Student: The target is single-stranded DNA-binding protein from Photobacterium: MIVLARINDKDDIEKKTNTNTNTGESRDSGIVKLQLFNPSEVVEARISPELWDAFGGGSDLVKLIDKKVEFKIQHVERSFAGDGGKHVSFSGYHLLGIPTLEAKA

The starting nanobody is: EVQLLESGGGEVQPGGSLRLSCAASGSTQDIYIDSWYRQAPGKQREWVSTILDDGTTLYAESVKGRFTISRDNAKNTLYLQMSSLRAEDTAVYYCARIEFPGSSNDGKKTYWGQGTLVTVKP

Co-folded model of the target and the binder:
């Protein structure tokens, strides 16, 4: 879905580094907090490693701070086995692409 | 490949406390959840607690208010703080990591540690 949102601060952009301690290889991904307006709320969206790299390691997100931008996000549901083998579900948002900053009338 | 190593098990008296640790290495996914499970002699392995990728914590009813799961991302280490221990908490405790390579449950993979024994003496 497409939401109109704003990134409020540098602290709302978080790099996540996963390092394989056996090989020393690292892989970066991200989380961004998006301020929505209708209704007013904050949601977190995960950013895949591929998309994080496409954002220049997060630098392109910093350029969006304080700008109302349309973000394409997807709600994803996941599950694991809890009490008695019954599934426990959890969900979250994923960012699907780089927002376009084109100024169109 | 994820490798998990538990520590901190031992003997404790009823009402006592222990802190379990689980050192993780070799992760290749950016989305995973970490859990503690336990297995008492003659019983099925049961879920104890999970910490989600966003830091949300979940607990089995039998341990709510007594156990606290936490994770130190900088050390890649999962913890279980156990308090007010009872005889029924005696079990081998396992940490587990479930990795999610896609946007759903497709291709998820669970990695297990070898377990650490917790004994609450009567």
């Amino acid at each position: 879905m497409i939401v109109l949102a704003r990134i409020n601060d540098k602290d709302d952009i978080e790099k996540k580094t996963n390092t394989n301690t056996n090989t020393g290889e690292s892989r970066d991904s991200g989380i961004v907090k998006l301020q929505l307006f209708n209704p007013s709320e904050v949601v977190e969206a995960r950013i895949s490693p591929e998309l994080w790299d496409a954002f220049g390691g997060g630098s392109d997100l910093v350029k969006l701070i304080d700008k109302k931008v349309e973000f394409k996000i997807q709600h994803v549901e996941r599950s694991f086995a809890g009490d008695g083998g019954k599934h426990v579900s959890f969900s979250g948002y994923h960012l699907l692409g780089i927002p376009t900053l084109e100024a169109k009338a | 490949e994820v490798q998990l190593l538990e520590s901190g098990g031992g003997e404790v008296q009823p009402g006592g406390s222990l802190r379990l640790s689980c050192a993780a290495s070799g992760s290749t996914q950016d989305i995973y959840i970490d859990s503690w499970y336990r297995q008492a002699p003659g019983k099925q392995r049961e879920w104890v607690s999970t910490i989600l990728d966003d830091g949300t914590t979940l607990y089995a009813e039998s341990v709510k208010g007594r156990f606290t799961i936490s994770r130190d991302n900088a050390k890649n280490t999962l913890y279980l703080q156990m308090s007010s221990l009872r005889a029924e908490d005696t079990a081998v405790y396992y940490c587990a990591r479930i990795e999610f390579p896609g946007s759903s449950n497709d291709g998820k993979k669970t990695y297990w540690g070898q377990g650490t024994l917790v004994t609450v003496k009567p």

Tutor: Every structure and effect on binding here is predicted by computation rather than measured.

Student: Numbering sequentially along each chain, what does p.Ser103Leu in the binder's CDR3 do?

Tutor: It is predicted to boost binding, and this variant becomes the reference, the design that further swaps build on. The starting nanobody cannot be placed reliably on the target, whereas Leu103 now rests against target Val76 and His94. A larger, nonpolar side chain probably covers that patch better than serine.

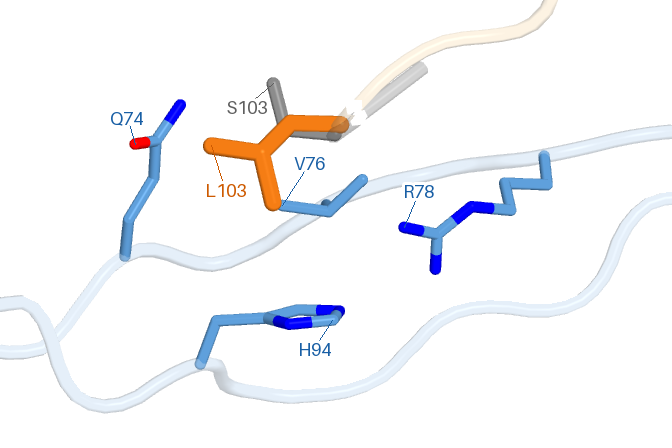
The p.Ser103Leu swap beside target Val76 and His94, with the old side chain gray, the new one orange and target residues blue. Dashes in these pictures mark polar contacts in a single prediction; the discussion ignores those that don't recur across predictions.

Student: What about p.Tyr32Trp in CDR1 with p.Thr50Ile in CDR2?

Tutor: Predicted affinity decreases sharply, so both are dropped. In the reference, Tyr32 hydrogen-bonds to target Asn18, and Thr50 lies against target Phe80. Each swap removes a hydroxyl and adds bulk, but the variant has no dependable pose, and either could be responsible.

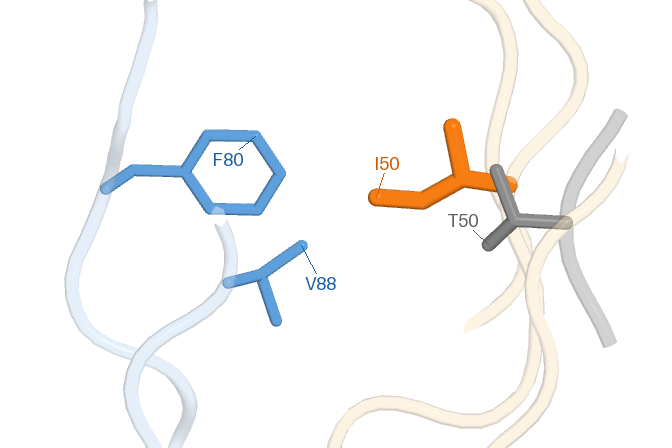
The p.Thr50Ile swap near target Phe80 and Val88.

Student: And p.Ile31Tyr in CDR1 with p.Ile98Leu in CDR3?

Tutor: Predicted affinity is essentially unchanged, and the reference stays. Ile31 contacts target Arg46 and Arg78. Tyrosine keeps both, hydrogen-bonds to the latter and reaches target Phe90 and His94. Meanwhile, Leu98 only grazes target Phe80, which Ile98 sits against. A gain and a loss may cancel, or neither may matter much.

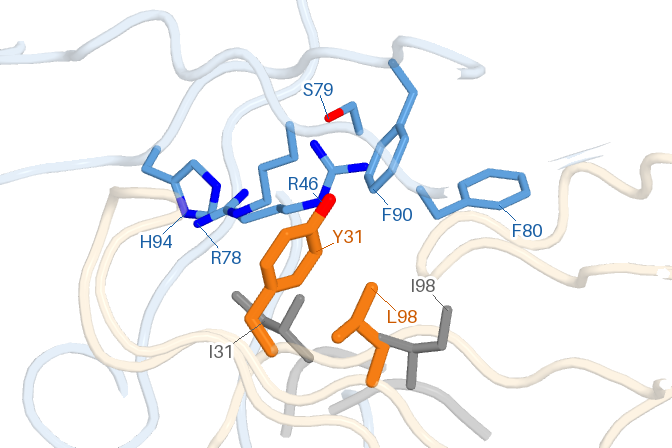
The p.Ile31Tyr and p.Ile98Leu swaps among target Arg46, Arg78, Phe80, Phe90 and His94.

Student: How does p.Ile31Glu fare alongside p.Gly107Ala in CDR3?

Tutor: The modelled interface improves greatly, and both swaps enter the reference. Glu31 retains the contact with target Arg46, adding a salt bridge to target Arg78 and a hydrogen bond to target His94. Elsewhere, binder Thr28 gains target Arg27, while Leu103 loses target Val76 and Asn105 loses its bonds to target Ser79. Position 107 makes no lasting contact either way. An acid between arginines is the likelier explanation, though this trial does not separate the swaps.

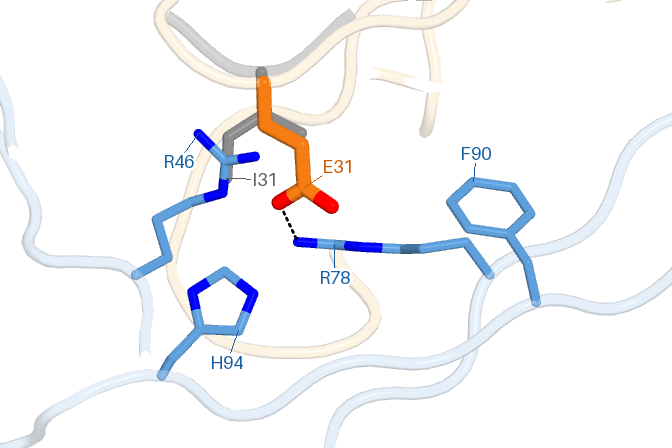
The p.Ile31Glu swap amid target Arg46, Arg78, Phe90 and His94.

Student: What does p.Gln29Tyr in CDR1 do?

Tutor: It is computed to be about neutral and is not kept. Gln29 only brushes target Asn18, and tyrosine brushes that residue and target Arg27, apparently too lightly to matter.

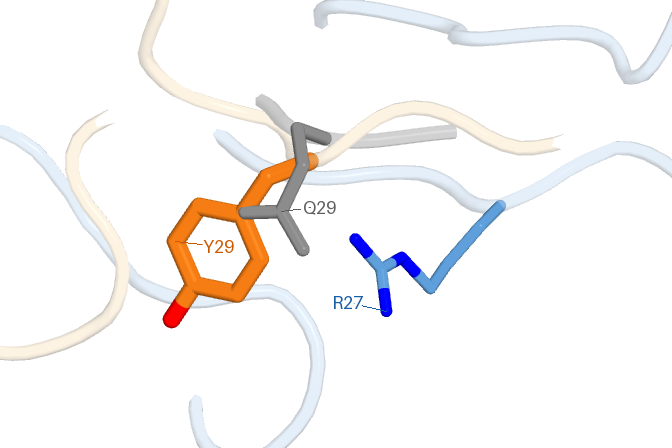
The p.Gln29Tyr swap near target Arg27.

Student: What happens with p.Glu31Arg?

Tutor: The modelled interface deteriorates severely, leaving no reliable pose, so Glu31 stays. The swap replaces the salt-bridge partner of target Arg78 with a positive charge, close to target Arg46 too. Repulsion would fit the whole series at this position: glutamate is in the most favored variant, uncharged isoleucine and tyrosine come next, and arginine is last.

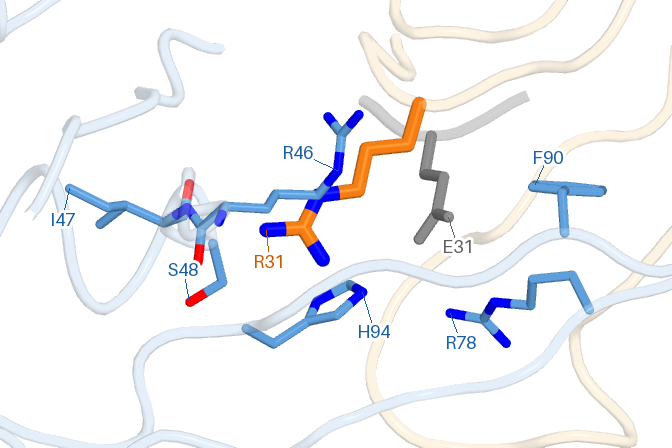
The p.Glu31Arg swap laid onto the earlier pose, near target Arg46, Arg78 and His94.

Student: And p.Ile33Gln in CDR1 together with p.Leu103Gly?

Tutor: That pair is predicted to diminish binding greatly and is discarded. In the reference, Ile33 nestles against target Phe80 and Phe90, and Leu103 against target His94. The variant cannot be placed with confidence. One swap puts a polar amide beside aromatic rings and the other removes a side chain, so lost hydrophobic contact at either site is plausible.

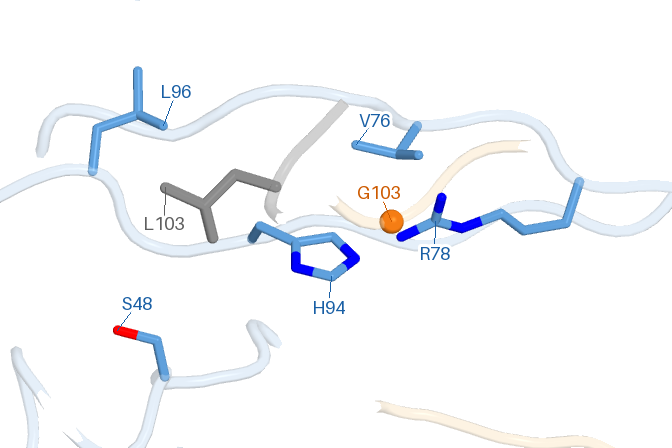
The p.Leu103Gly swap laid onto the earlier pose, near target Val76, Arg78 and His94.

Student: What about p.Gln29Phe with p.Ser104Leu in CDR3?

Tutor: Together they are computed to be strongly unfavorable, and the reference stands. Phe29 touches more than glutamine does, spreading over target Asn18, Glu25, Ser26 and Arg27. However, the backbone hydrogen bond from binder position 104 to target Arg78 disappears, and binder Gly26 and Thr28 lose hold of target Asn20. Binder Glu46 also comes near the like-charged target Asp83. These costs seem to outweigh the added packing, though neither swap can be singled out.

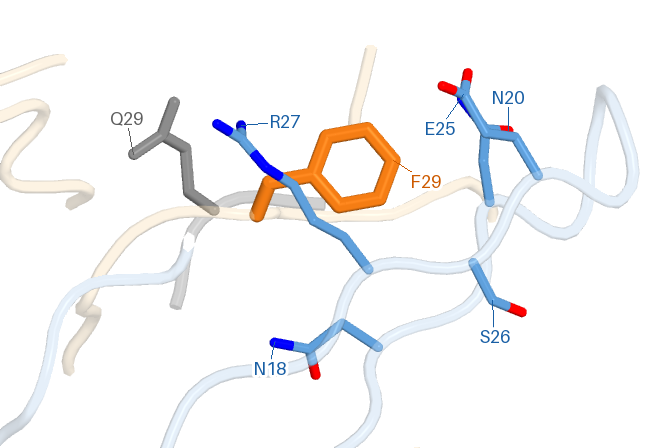
The p.Gln29Phe swap beside target Asn18, Asn20, Glu25, Ser26 and Arg27.

Student: How does p.Thr50Trp do?

Tutor: Predicted affinity decreases steeply, with no trustworthy pose, so Thr50 remains. Threonine already meets target Phe80, and there may be no room for an indole. Crowding would also fit the earlier trial containing Ile50.

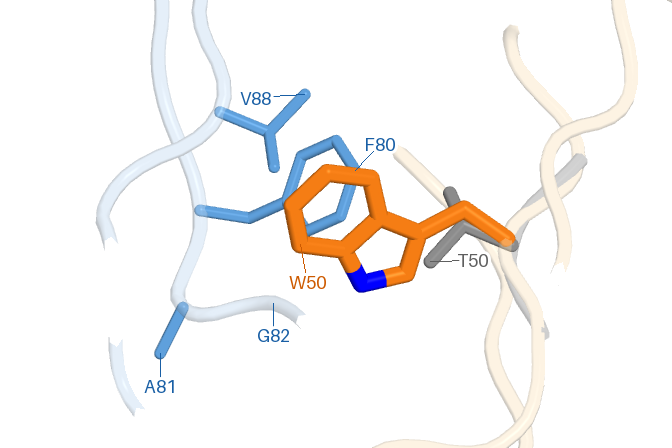
The p.Thr50Trp swap laid onto the earlier pose, near target Phe80 and Val88.

Student: And p.Phe100Ile in CDR3?

Tutor: It is predicted to diminish binding markedly and is left out. Phe100 lies against target Arg78 and Phe90, whereas the variant finds no convincing placement. A flat ring can pair with both a guanidinium group and another ring, which branched isoleucine probably cannot match despite being hydrophobic.

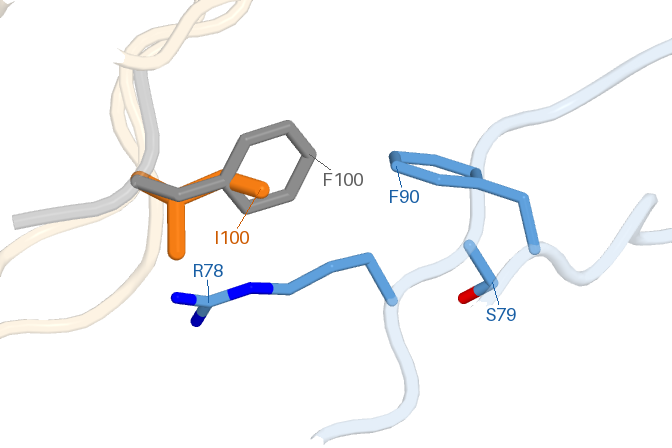
The p.Phe100Ile swap laid onto the earlier pose, near target Arg78 and Phe90.

Student: What comes of p.Thr28Tyr in CDR1?

Tutor: Predicted affinity increases, and Tyr28 joins the reference. It keeps threonine's contacts with target Asn18, Thr19, Asn20 and Arg27, and extends to target Glu25. The backbone of binder Leu103 gains a hydrogen bond to target Arg78, although those from Glu31 to target His94 and from Lys108 to target Ser79 are lost. The ring's broader coverage of this polar surface may explain the gain.

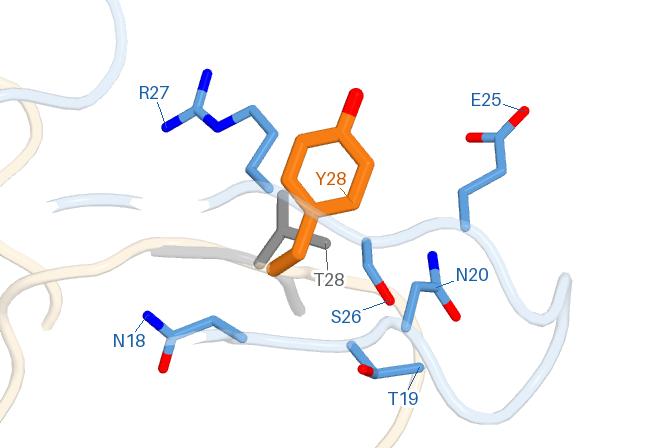
The p.Thr28Tyr swap against target Asn18, Thr19, Asn20, Glu25 and Arg27.

Student: What about p.Gly26Gln in the same loop?

Tutor: The modelled interface deteriorates, so glycine is retained. Its backbone hydrogen-bonds to target Asn20, while glutamine instead bonds to target Thr19 and touches target Thr21. Binder Tyr28 then loses target Asn18, and Asp30 loses target Pro49, suggesting that the loop shifts to accommodate a side chain.

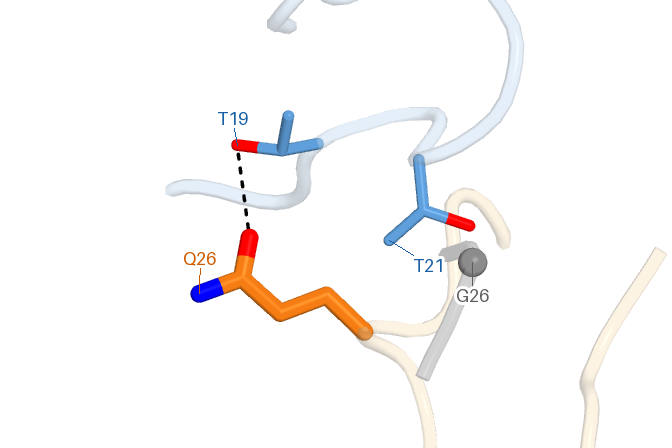
The p.Gly26Gln swap near target Thr19 and Thr21, with the old binder laid onto the new pose.

Student: And p.Tyr28Glu combined with p.Phe100Glu?

Tutor: This trial is computed to be highly unfavorable, and neither swap is kept. It removes the rings lying on the target's Asn18 region and on target Arg78 and Phe90, and no credible pose remains. Both sites have a target arginine, so a nearby positive charge seems insufficient reason to trade a ring for an acid, though the individual costs are unknown.

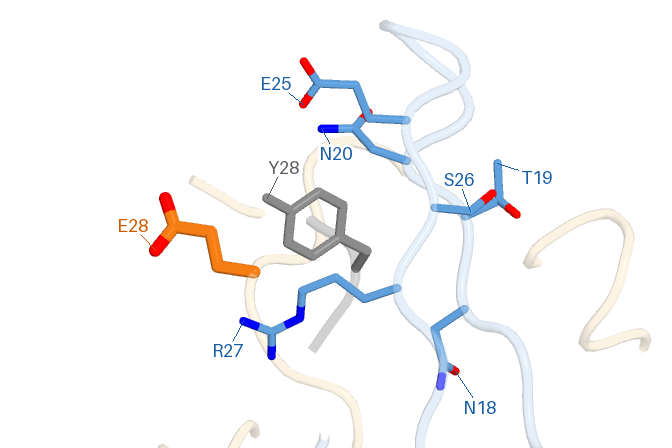
The p.Tyr28Glu swap laid onto the earlier pose, near target Asn18, Glu25 and Arg27.

Student: What does p.Ser27Thr in CDR1 do?

Tutor: It is predicted to diminish binding, so serine stays. Both residues merely skim target Thr19 and Asn20. Binder Asn105 loses a hydrogen bond to target Arg78 while Lys108 regains one to target Ser79, so the contacts offer no clear explanation.

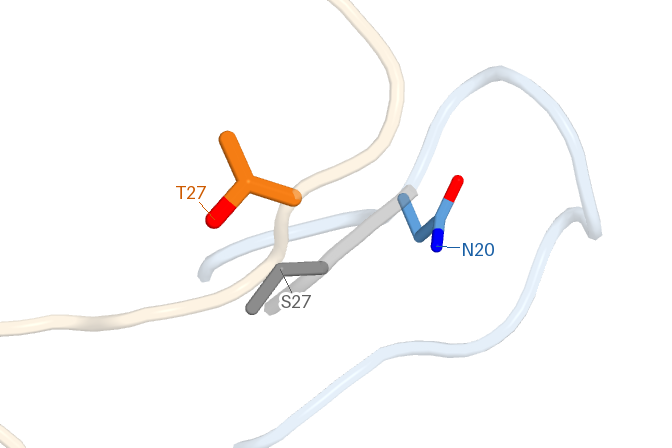
The p.Ser27Thr swap near target Asn20.

Student: How does p.Gln29Tyr fare with Tyr28 present?

Tutor: This time predicted affinity decreases, and the reference is unchanged. Tyr29 again only grazes target Asn18 and Arg27, but Tyr28 loses target Glu25. Although Glu31 regains its bond to target His94, disturbing the neighboring ring may cost more. A swap that is neutral in one background need not be in another.

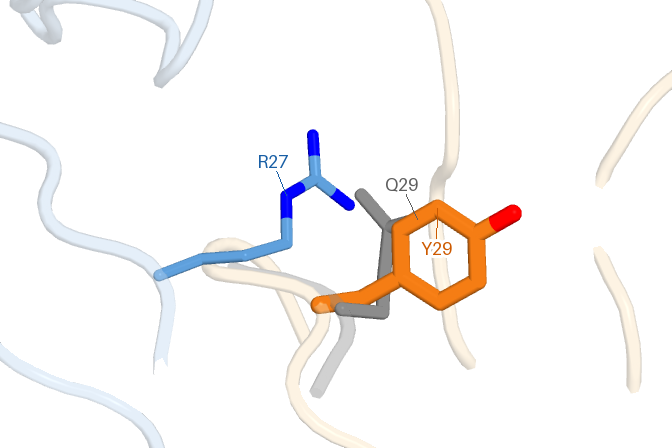
The p.Gln29Tyr swap beside target Arg27.

Student: And p.Ser27Tyr with p.Phe100Ile?

Tutor: The modelled interface deteriorates drastically, and the pair is rejected. Ser27 has little contact to lose, whereas Phe100 lies on target Arg78 and Phe90. Ile100 alone already leaves the pose uncertain, as it is here, so this says little about Tyr27.

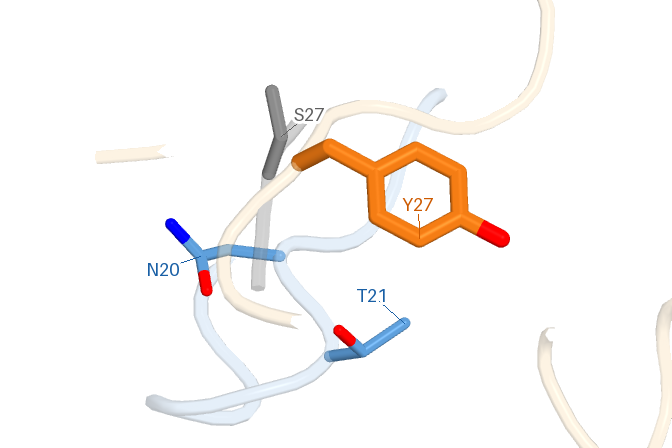
The p.Ser27Tyr swap near target Asn20 and Thr21.

Student: Which design comes out best overall?

Tutor: The one carrying p.Thr28Tyr, p.Ile31Glu, p.Ser103Leu and p.Gly107Ala, with a confident pose and predicted binding far above the start: EVQLLESGGGEVQPGGSLRLSCAASGSYQDEYIDSWYRQAPGKQREWVSTILDDGTTLYAESVKGRFTISRDNAKNTLYLQMSSLRAEDTAVYYCARIEFPGLSNDAKKTYWGQGTLVTVKP

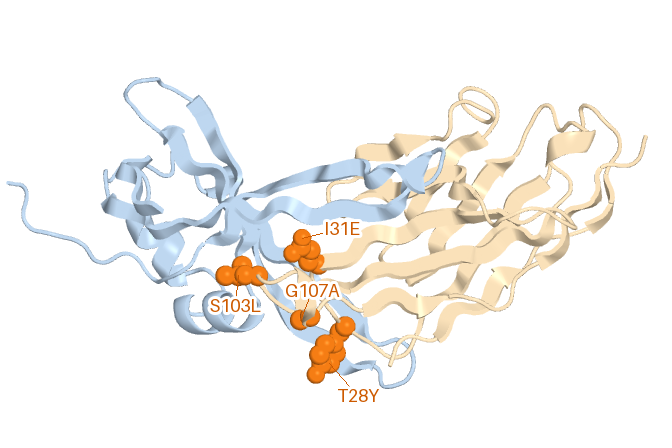
The whole final complex, with the target pale blue, the binder pale orange and side chains that differ from the start as orange spheres.

Student: So what does this target want from a binder?

Tutor: The predictions favor acids facing its basic patch: Glu31 pairs with target Arg46 and Arg78, and Asp53 with target Lys16 and Arg46. They favor aromatic rings at binder positions 28 and 100, and leucine at 103 against target His94. Binder Ile33, Trp47, Thr50, Leu52 and Leu58 cover the target's Phe80 and Phe90 patch, though Trp47, Leu52 and Leu58, like Asp53, are never varied. Backbone hydrogen bonds tie Gly26 to target Asn20 and CDR3 to target Arg78.

The predictions disfavor a positive charge at binder position 31, a bulky residue at 50, losing the ring at 100, and enlarging 26 or 27. Rings at 29 bring no computed benefit. Extra contact appears to help only when it suits the local chemistry and leaves the main existing contacts in place.